Side-chain swaps in a minibinder against a Rhodobacterales chemotaxis protein

The target is a chemotaxis protein from Rhodobacterales, possibly a single domain of it.

Target sequence: MERPDKALGELCAASAWEMEQLRSQMQALEDVVLDVLERGTAPTSQELRSLQDFDLVIQTLSGLSGFYRRVQAQVDEAGPADLPAAAAGVTLEKLRDRLRSAGSMAST

Starting binder sequence: PSEEQKKALEEIERKMKKLEEDYKKSGGKGNPKEKADELVEDVMEVLKENGLADKIEPKVAKNIFRRYIIAIKYGYDEEVDEIIEHFLNLVRQ

In silico complex, binder last:
Amino acid sequence: MERPDKALGELCAASAWEMEQLRSQMQALEDVVLDVLERGTAPTSQELRSLQDFDLVIQTLSGLSGFYRRVQAQVDEAGPADLPAAAAGVTLEKLRDRLRSAGSMAST
Amino acid sequence: PSEEQKKALEEIERKMKKLEEDYKKSGGKGNPKEKADELVEDVMEVLKENGLADKIEPKVAKNIFRRYIIAIKYGYDEEVDEIIEHFLNLVRQ
Repeated sequence: MERPDKALGELCAASAWEMEQLRSQMQALEDVVLDVLERGTAPTSQELRSLQDFDLVIQTLSGLSGFYRRVQAQVDEAGPADLPAAAAGVTLEKLRDRLRSAGSMAST
Repeated sequence: PSEEQKKALEEIERKMKKLEEDYKKSGGKGNPKEKADELVEDVMEVLKENGLADKIEPKVAKNIFRRYIIAIKYGYDEEVDEIIEHFLNLVRQ
């Protein structure tokens, strides 16, 4: 059985890390958009490639939203915290793996 | 396993390449937003038929396809291929 304060701490740490990555990615994306607008020409191939990061930001946010809804369901049912189980529903593989690893540490 | 999934991904790739061919033959007629709408409808139908519709939101797919058509328009051939692979990787996961 996980200790509640350790599981909460691991959840908060993982969440803060994911939020900072998203913040940094969004800042870089804004720079690309503004560079294109200021130049007034077509985006370069490299700039177009950089805009792919929007897809990953959106999928990460969707994955985090679903993860937290599953954690909320665990809390609502007063069951044992099982962050790896909540992470298993995330379709984005790298995010799932990071959340699963954080949840496994909380269970120790 | 993945045989049905592999066929679905191949069909999606064929649809994307067909649009590329048609867009080039037309001389780049039609704006990317409208062309992306046409492709999204076809691709999401393939995904639904194969139980993959929950892998990607239609709006995310549409904006990937808008970037795809922009890459075709400006002749960024390597990026055109990369965007196909990017989409397929997202729905494959």

Every structure and every change in binding described here is a computed prediction, not a measurement.

1. Is Glu41Lys/Glu45Lys a gain-of-affinity substitution? Both glutamates sit on the binder's second helix, without lasting contact with the target. Prediction: No, affinity is about unchanged. The lysines make no lasting contact either, which probably explains why reversing these charges matters so little. The starting binder remains the best design so far.

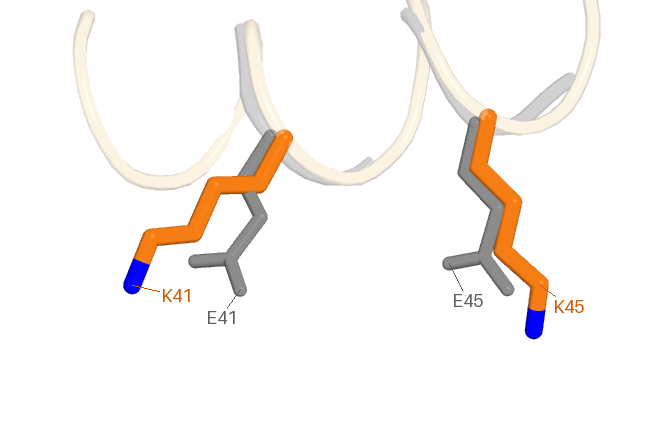
Close-up of Glu41Lys/Glu45Lys, with old side chains in gray and new ones in orange; target residues, blue in the close-ups, are too distant to appear here. Throughout, dashed lines are the polar contacts of just the one model drawn; a bond that most other predictions lack is treated as absent in the text.

2. Suppose Arg67Gly/Gln93Glu were present: would this become a poorer binder? Arg67, on the third helix, lies against target Leu48 and Leu51 and forms a salt bridge with target Asp55. Gln93, the binder's last residue, meets target Leu92 and Glu93, hydrogen-bonding to the latter's backbone. Prediction: Yes, a far poorer one. No reliable bound arrangement emerges, and the swaps are dropped. Glycine gives up arginine's greasy stem and charged tip, while the new glutamate may repel target Glu93.

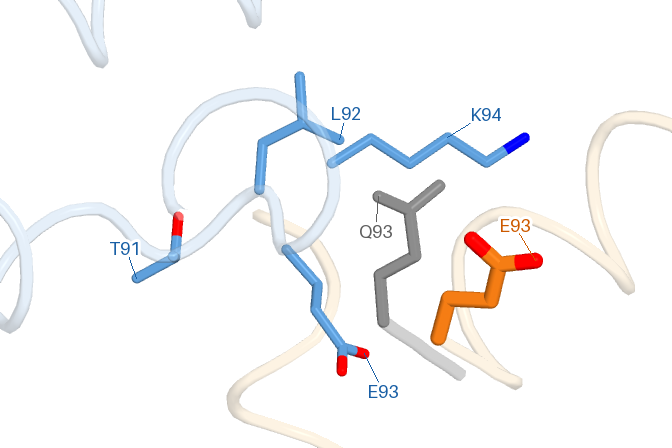
Gln93Glu beside target Thr91, Leu92, Glu93 and Lys94.

3. Would Ile70Arg/Tyr76His disrupt binding? Ile70, on the third helix, rests on target Leu48. Tyr76, in the following loop, lies against target Thr44 and Ser45 and hydrogen-bonds to the backbone of target Pro43. Prediction: Yes, binding is severely disrupted. The binder cannot be placed with confidence, so neither swap stays. Arginine brings charge to a hydrophobic contact, and histidine may be too short to reach Pro43; either could be responsible.

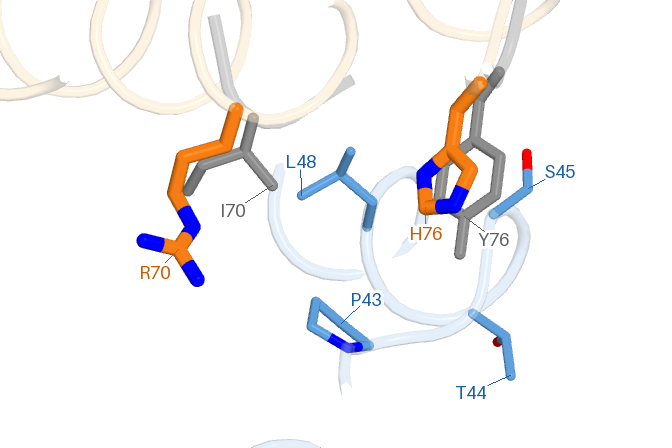
Ile70Arg/Tyr76His overlaid on the earlier design's pose, with target Pro43, Thr44, Ser45 and Leu48.

4. Gain, loss or no change from Arg67Glu/Glu82Tyr? Arg67 pairs with target Asp55, and Glu82, on the fourth helix, leans against target Arg49 in another salt bridge. Prediction: A large loss. The complex becomes uncertain, and the pair is discarded. Glu67 would face an acid with an acid, and Tyr82 has no charge to offer Arg49, so lost charge complementarity is a likely cause.

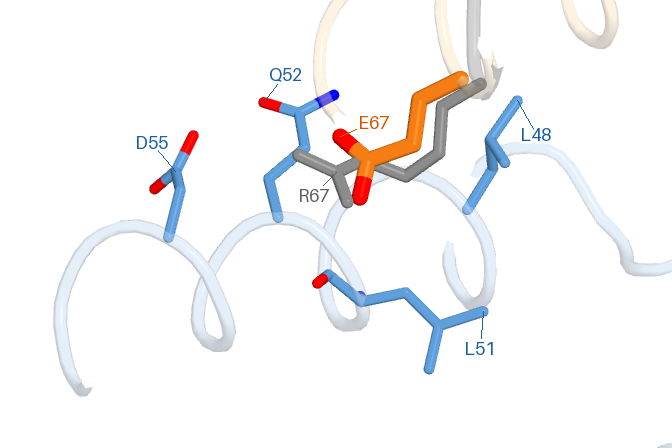
Arg67Glu with target Leu48, Leu51, Gln52 and Asp55.

5. What is the impact of Tyr76Leu/Ile83Val on binding strength? Tyr76 holds the target's Pro43 to Ser45 stretch, whereas Ile83, on the fourth helix, only grazes target Gln52. Prediction: Binding strength decreases sharply. There is no dependable model of the complex, and the swaps are set aside. Leucine lacks both tyrosine's ring and its hydroxyl, making it the likelier culprit, though trimming Ile83 could also disturb the binder's own packing.

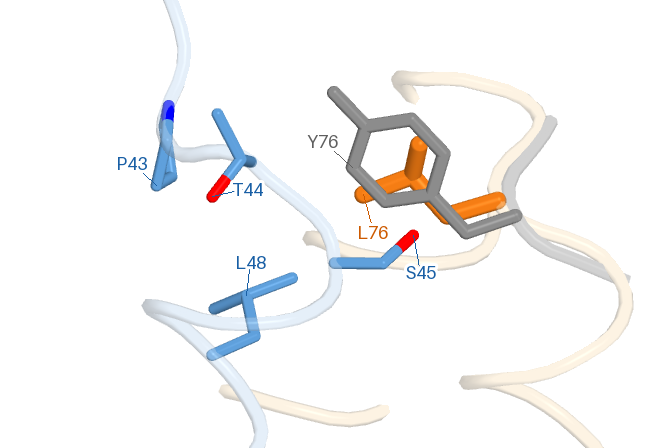
Tyr76Leu near target Pro43, Thr44, Ser45 and Leu48.

6. After Lys55Arg/Tyr76Met, how well does this binder bind? Lys55, in the loop before the third helix, brushes target Gln59 and Thr91, and Tyr76 makes its hydrogen bond to target Pro43. Prediction: Probably less well than before. The binder's placement is doubtful, and the starting design stands. Arginine preserves the charge at 55, so suspicion falls on methionine, which can fill space but cannot donate that hydrogen bond.

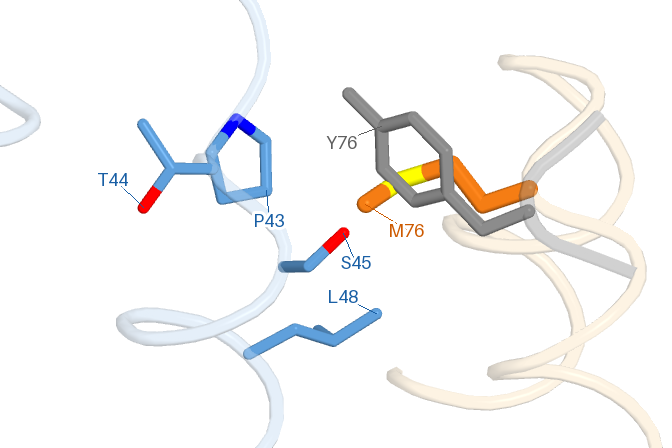
Tyr76Met near target Pro43, Thr44, Ser45 and Leu48.

7. Is Ile56Tyr/Val60Ile a gain-of-affinity substitution? Loop residue Ile56 makes glancing contact with target Gln59, while Val60, on the third helix, nestles against target Asp55 and Ile58. Prediction: No, it greatly reduces affinity. No trustworthy pose is found, and both swaps are abandoned. Each adds bulk, so crowding is plausible, but the contacts do not establish it.

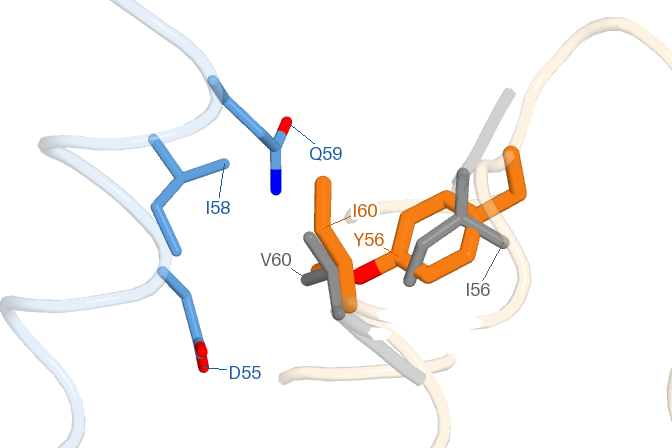
Ile56Tyr/Val60Ile with target Asp55, Ile58 and Gln59.

8. Suppose Lys33Asp/Glu57Ile were present: would this become a poorer binder? Lys33, on the second helix, has no persistent target contact, and loop residue Glu57 hydrogen-bonds to target Ser62. Prediction: No, a far better one. Ile57 settles against target Gln59, and both it and binder Lys55 form backbone hydrogen bonds with that glutamine. Asp33 stays clear of the target. The Ser62 bond and binder Glu82's salt bridge with target Arg49 are lost. A branched hydrophobic side chain may seat the loop more snugly, although Asp33 could contribute indirectly. This becomes the best design so far.

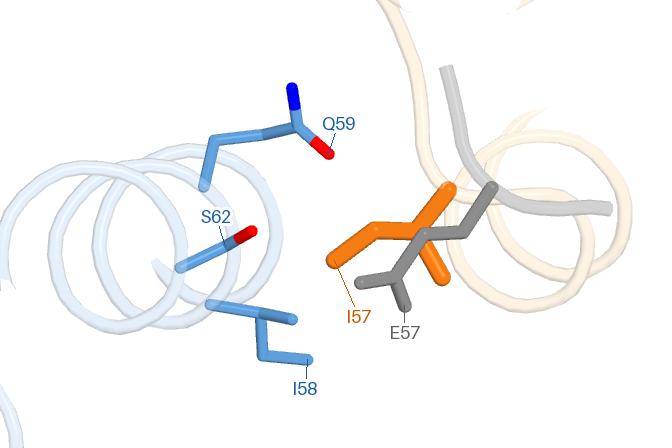
Glu57Ile with target Ile58, Gln59 and Ser62.

9. Would Ile56Ser/Tyr76Phe disrupt binding? Ile56 skims target Gln59, and Tyr76 now reaches target Leu48 as well as Pro43, Thr44 and Ser45. Prediction: Yes, binding is badly disrupted. The bound arrangement is unresolved, so the round 8 design stays. Phenylalanine lacks only the hydroxyl, which suggests that the bond to Pro43 matters. Yet Ser56 could equally unsettle its loop, and both rounds that replace Ile56 fare poorly.

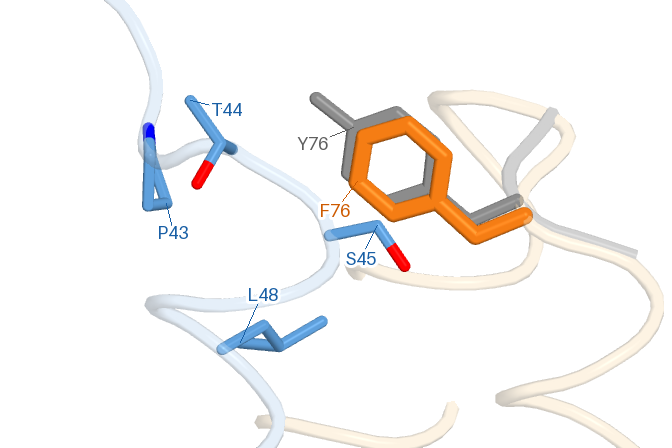
Tyr76Phe near target Pro43, Thr44, Ser45 and Leu48.

10. Gain, loss or no change from Ile64Val/Leu90Phe? Ile64, on the third helix, presses against target Asp55. Leu90, on the fourth, only lightly meets target Asp55, Leu56 and Leu92. Prediction: A gain. Val64 eases away from Asp55, while Phe90 lies against target Asp55, Gln59 and Leu92. Binder Glu82 recovers its salt bridge with target Arg49 and adds a hydrogen bond to target Gln52. The ring probably fills space that leucine leaves open, perhaps with valine making room. Both swaps carry forward into the best design so far.

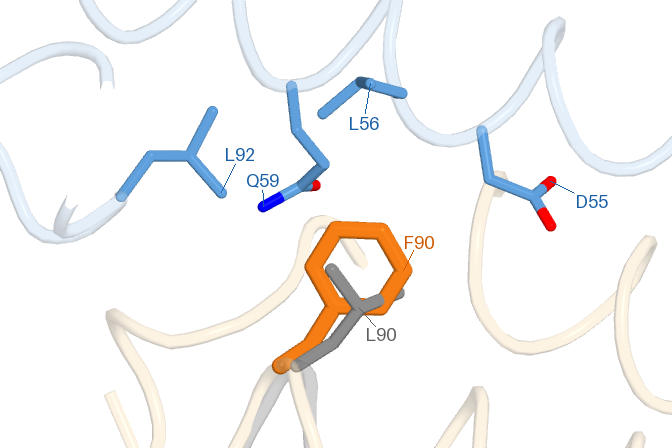
Leu90Phe among target Asp55, Leu56, Gln59 and Leu92.

11. What is the impact of Ala71Phe/Gln93Trp on binding strength? Ala71, on the third helix, just reaches target Leu48, and Gln93 lies along target Leu92 and Glu93, bonding to the latter's backbone. Prediction: Binding strength falls steeply. No convincing complex forms in the model, and neither swap is kept. Phenylalanine may not fit where alanine does, and tryptophan may be unable to reproduce glutamine's hydrogen bond.

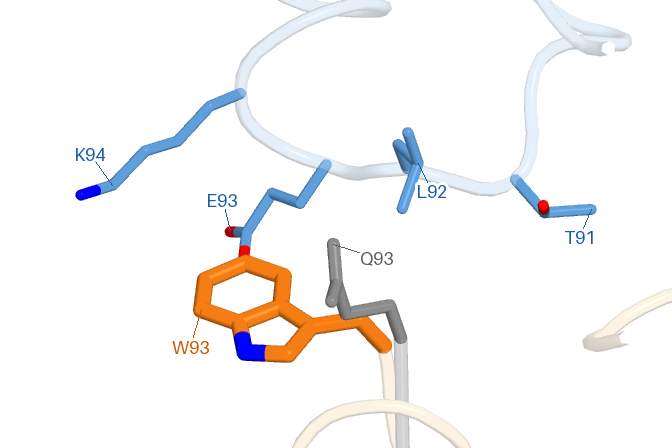
Ala71Phe/Gln93Trp's change at position 93, overlaid on the earlier design's pose, with target Thr91, Leu92, Glu93 and Lys94.

12. After Ile57Ser/Ile83His, how well does this binder bind? Ile57 has side-chain and backbone contact with target Gln59, while Ile83 hardly reaches target Gln52. Prediction: Probably less well than before. Ser57 keeps only faint contact with Gln59, and binder Glu82 loses its bonds to target Arg49 and Gln52. His83 fits against target Leu48 and Gln52, and binder Val64, Glu79 and Phe90 gain contact with target Asp55, Ser45 and Leu56, respectively. The added packing apparently cannot repay the lost interactions, and the round 10 design stands.

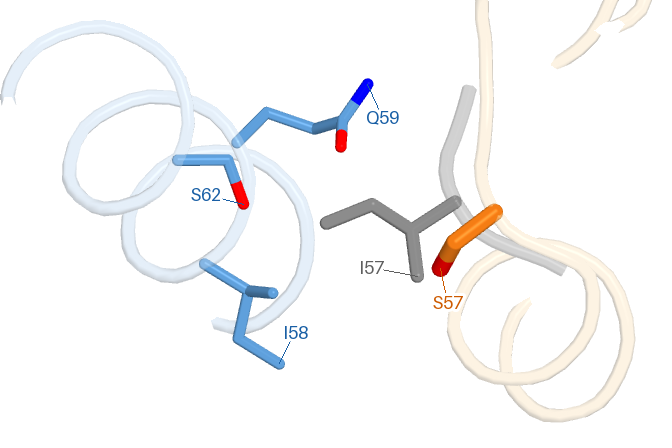
Ile57Ser with target Ile58, Gln59 and Ser62.

13. Is Ile57Asp/His86Leu a gain-of-affinity substitution? Ile57 rests on target Gln59. His86, on the fourth helix, sits against target Gln52 and Asp55 and hydrogen-bonds to that aspartate. Prediction: No, affinity drops greatly. The binder's position is uncertain, and the swaps are rejected. Aspartate replaces a hydrophobic contact with a charge, and leucine cannot hydrogen-bond to Asp55 through its side chain, so both may contribute.

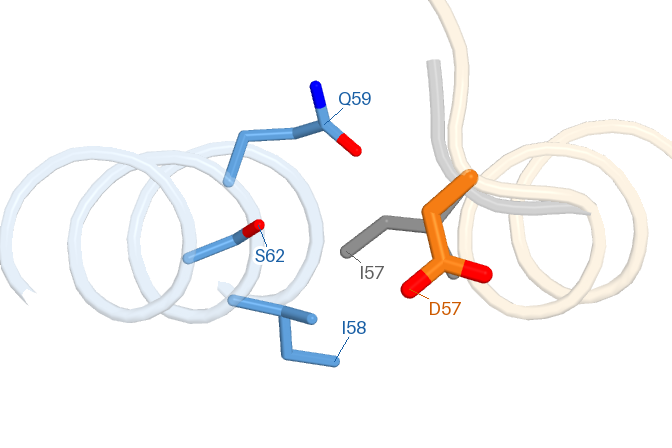
Ile57Asp overlaid on the earlier design's pose, with target Ile58, Gln59 and Ser62.

14. Suppose Ile57Glu/Phe90Leu restored the starting residues at those positions: would this become a poorer binder? Ile57 and Phe90 both contact target Gln59, and Phe90 also covers target Asp55 and Leu92. Prediction: Yes, a much poorer one. Glu57 returns to target Ser62, Leu90 retains only Asp55, and binder Glu82 loses its bonds to target Arg49 and Gln52. Asp33 and Val64 are still present, so Ile57 and Phe90, considered together, appear central to the earlier gains. They stay.

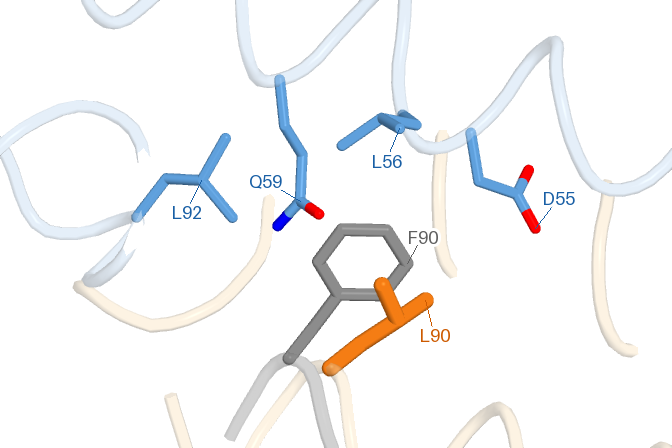
Phe90Leu among target Asp55, Leu56, Gln59 and Leu92.

15. Would Ile57Phe/Glu82Leu disrupt binding? Ile57 lies against target Gln59, and Glu82 has a salt bridge to target Arg49 and a hydrogen bond to target Gln52. Prediction: Yes, binding is weakened. Phe57 keeps the backbone hydrogen bond to Gln59 but loses the close packing, and Leu82 merely brushes its two partners. Shape may matter alongside hydrophobicity at 57, though the missing polar bonds at 82 could also explain the loss. Neither swap is adopted.

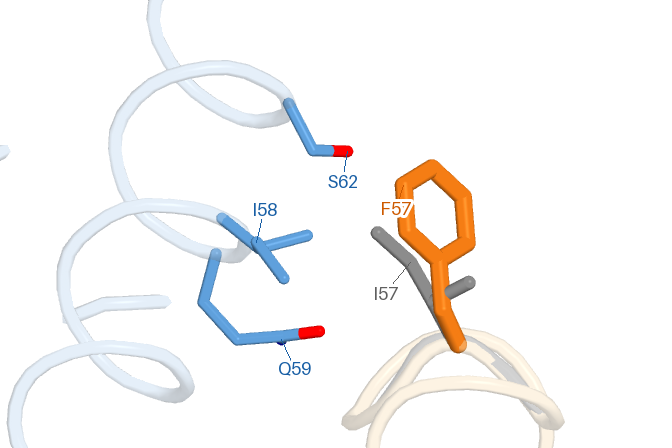
Ile57Phe with target Ile58, Gln59 and Ser62.

16. Gain, loss or no change from Arg67His/Ala71Leu? Arg67 spans target Leu48, Leu51 and Asp55, while Ala71 sits at the edge of Leu48. Prediction: A large loss. No pose is well supported, and the swaps are dropped. Histidine, shorter and mostly uncharged, probably cannot maintain the salt bridge, and leucine may crowd position 71, as phenylalanine may in round 11.

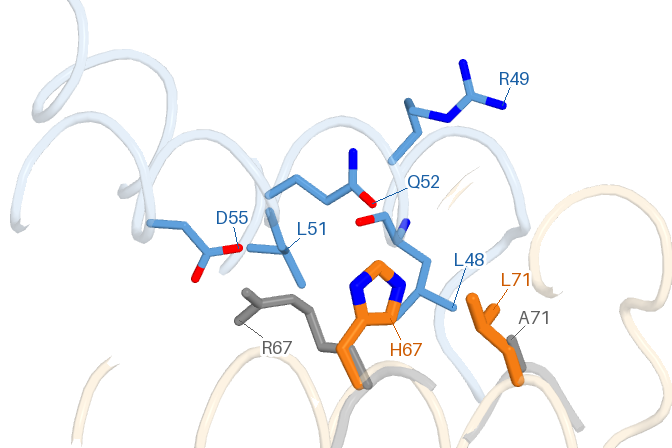
Arg67His/Ala71Leu overlaid on the earlier design's pose, with target Leu48, Arg49, Leu51, Gln52 and Asp55.

The best design overall comes from round 10 and carries Lys33Asp/Glu57Ile/Ile64Val/Leu90Phe. Its interface is confidently modelled, and it is predicted to bind far better than the starting binder.

Final binder sequence: PSEEQKKALEEIERKMKKLEEDYKKSGGKGNPDEKADELVEDVMEVLKENGLADKIIPKVAKNVFRRYIIAIKYGYDEEVDEIIEHFLNFVRQ

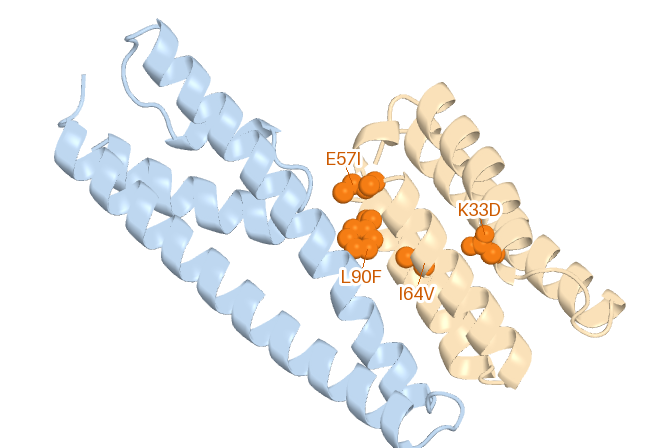
The whole final complex, with the target pale blue, the binder pale orange and side chains that differ from the start as orange spheres.

What does this target want from a binder? Along the target helix from Leu48 to Gln59, the predictions favor hydrophobic contact interspersed with matched polar groups. Binder Arg67 supplies a long, positive side chain for target Asp55, and binder His86 a hydrogen bond to it. Acidic Glu79 and Glu82 face target Arg49, while aliphatic Val60 and Ile70 meet target Ile58 and Leu48. Around target Gln59, the favored combination is branched Ile57 and aromatic Phe90, with backbone bonds from binder positions 55 and 57. At the edges, binder Tyr76 and Gln93 hydrogen-bond to the target's backbone, and binder Tyr74 covers target Ala42.

The predictions disfavor replacing Arg67 or Tyr76, even with similar residues, putting small polar or acidic side chains at 57, and enlarging Ala71. Changes at Ile56 and Gln93 also accompany predicted losses, whereas binder positions 41 and 45 tolerate charge reversal. Because every round pairs two swaps, each single-position preference remains an inference.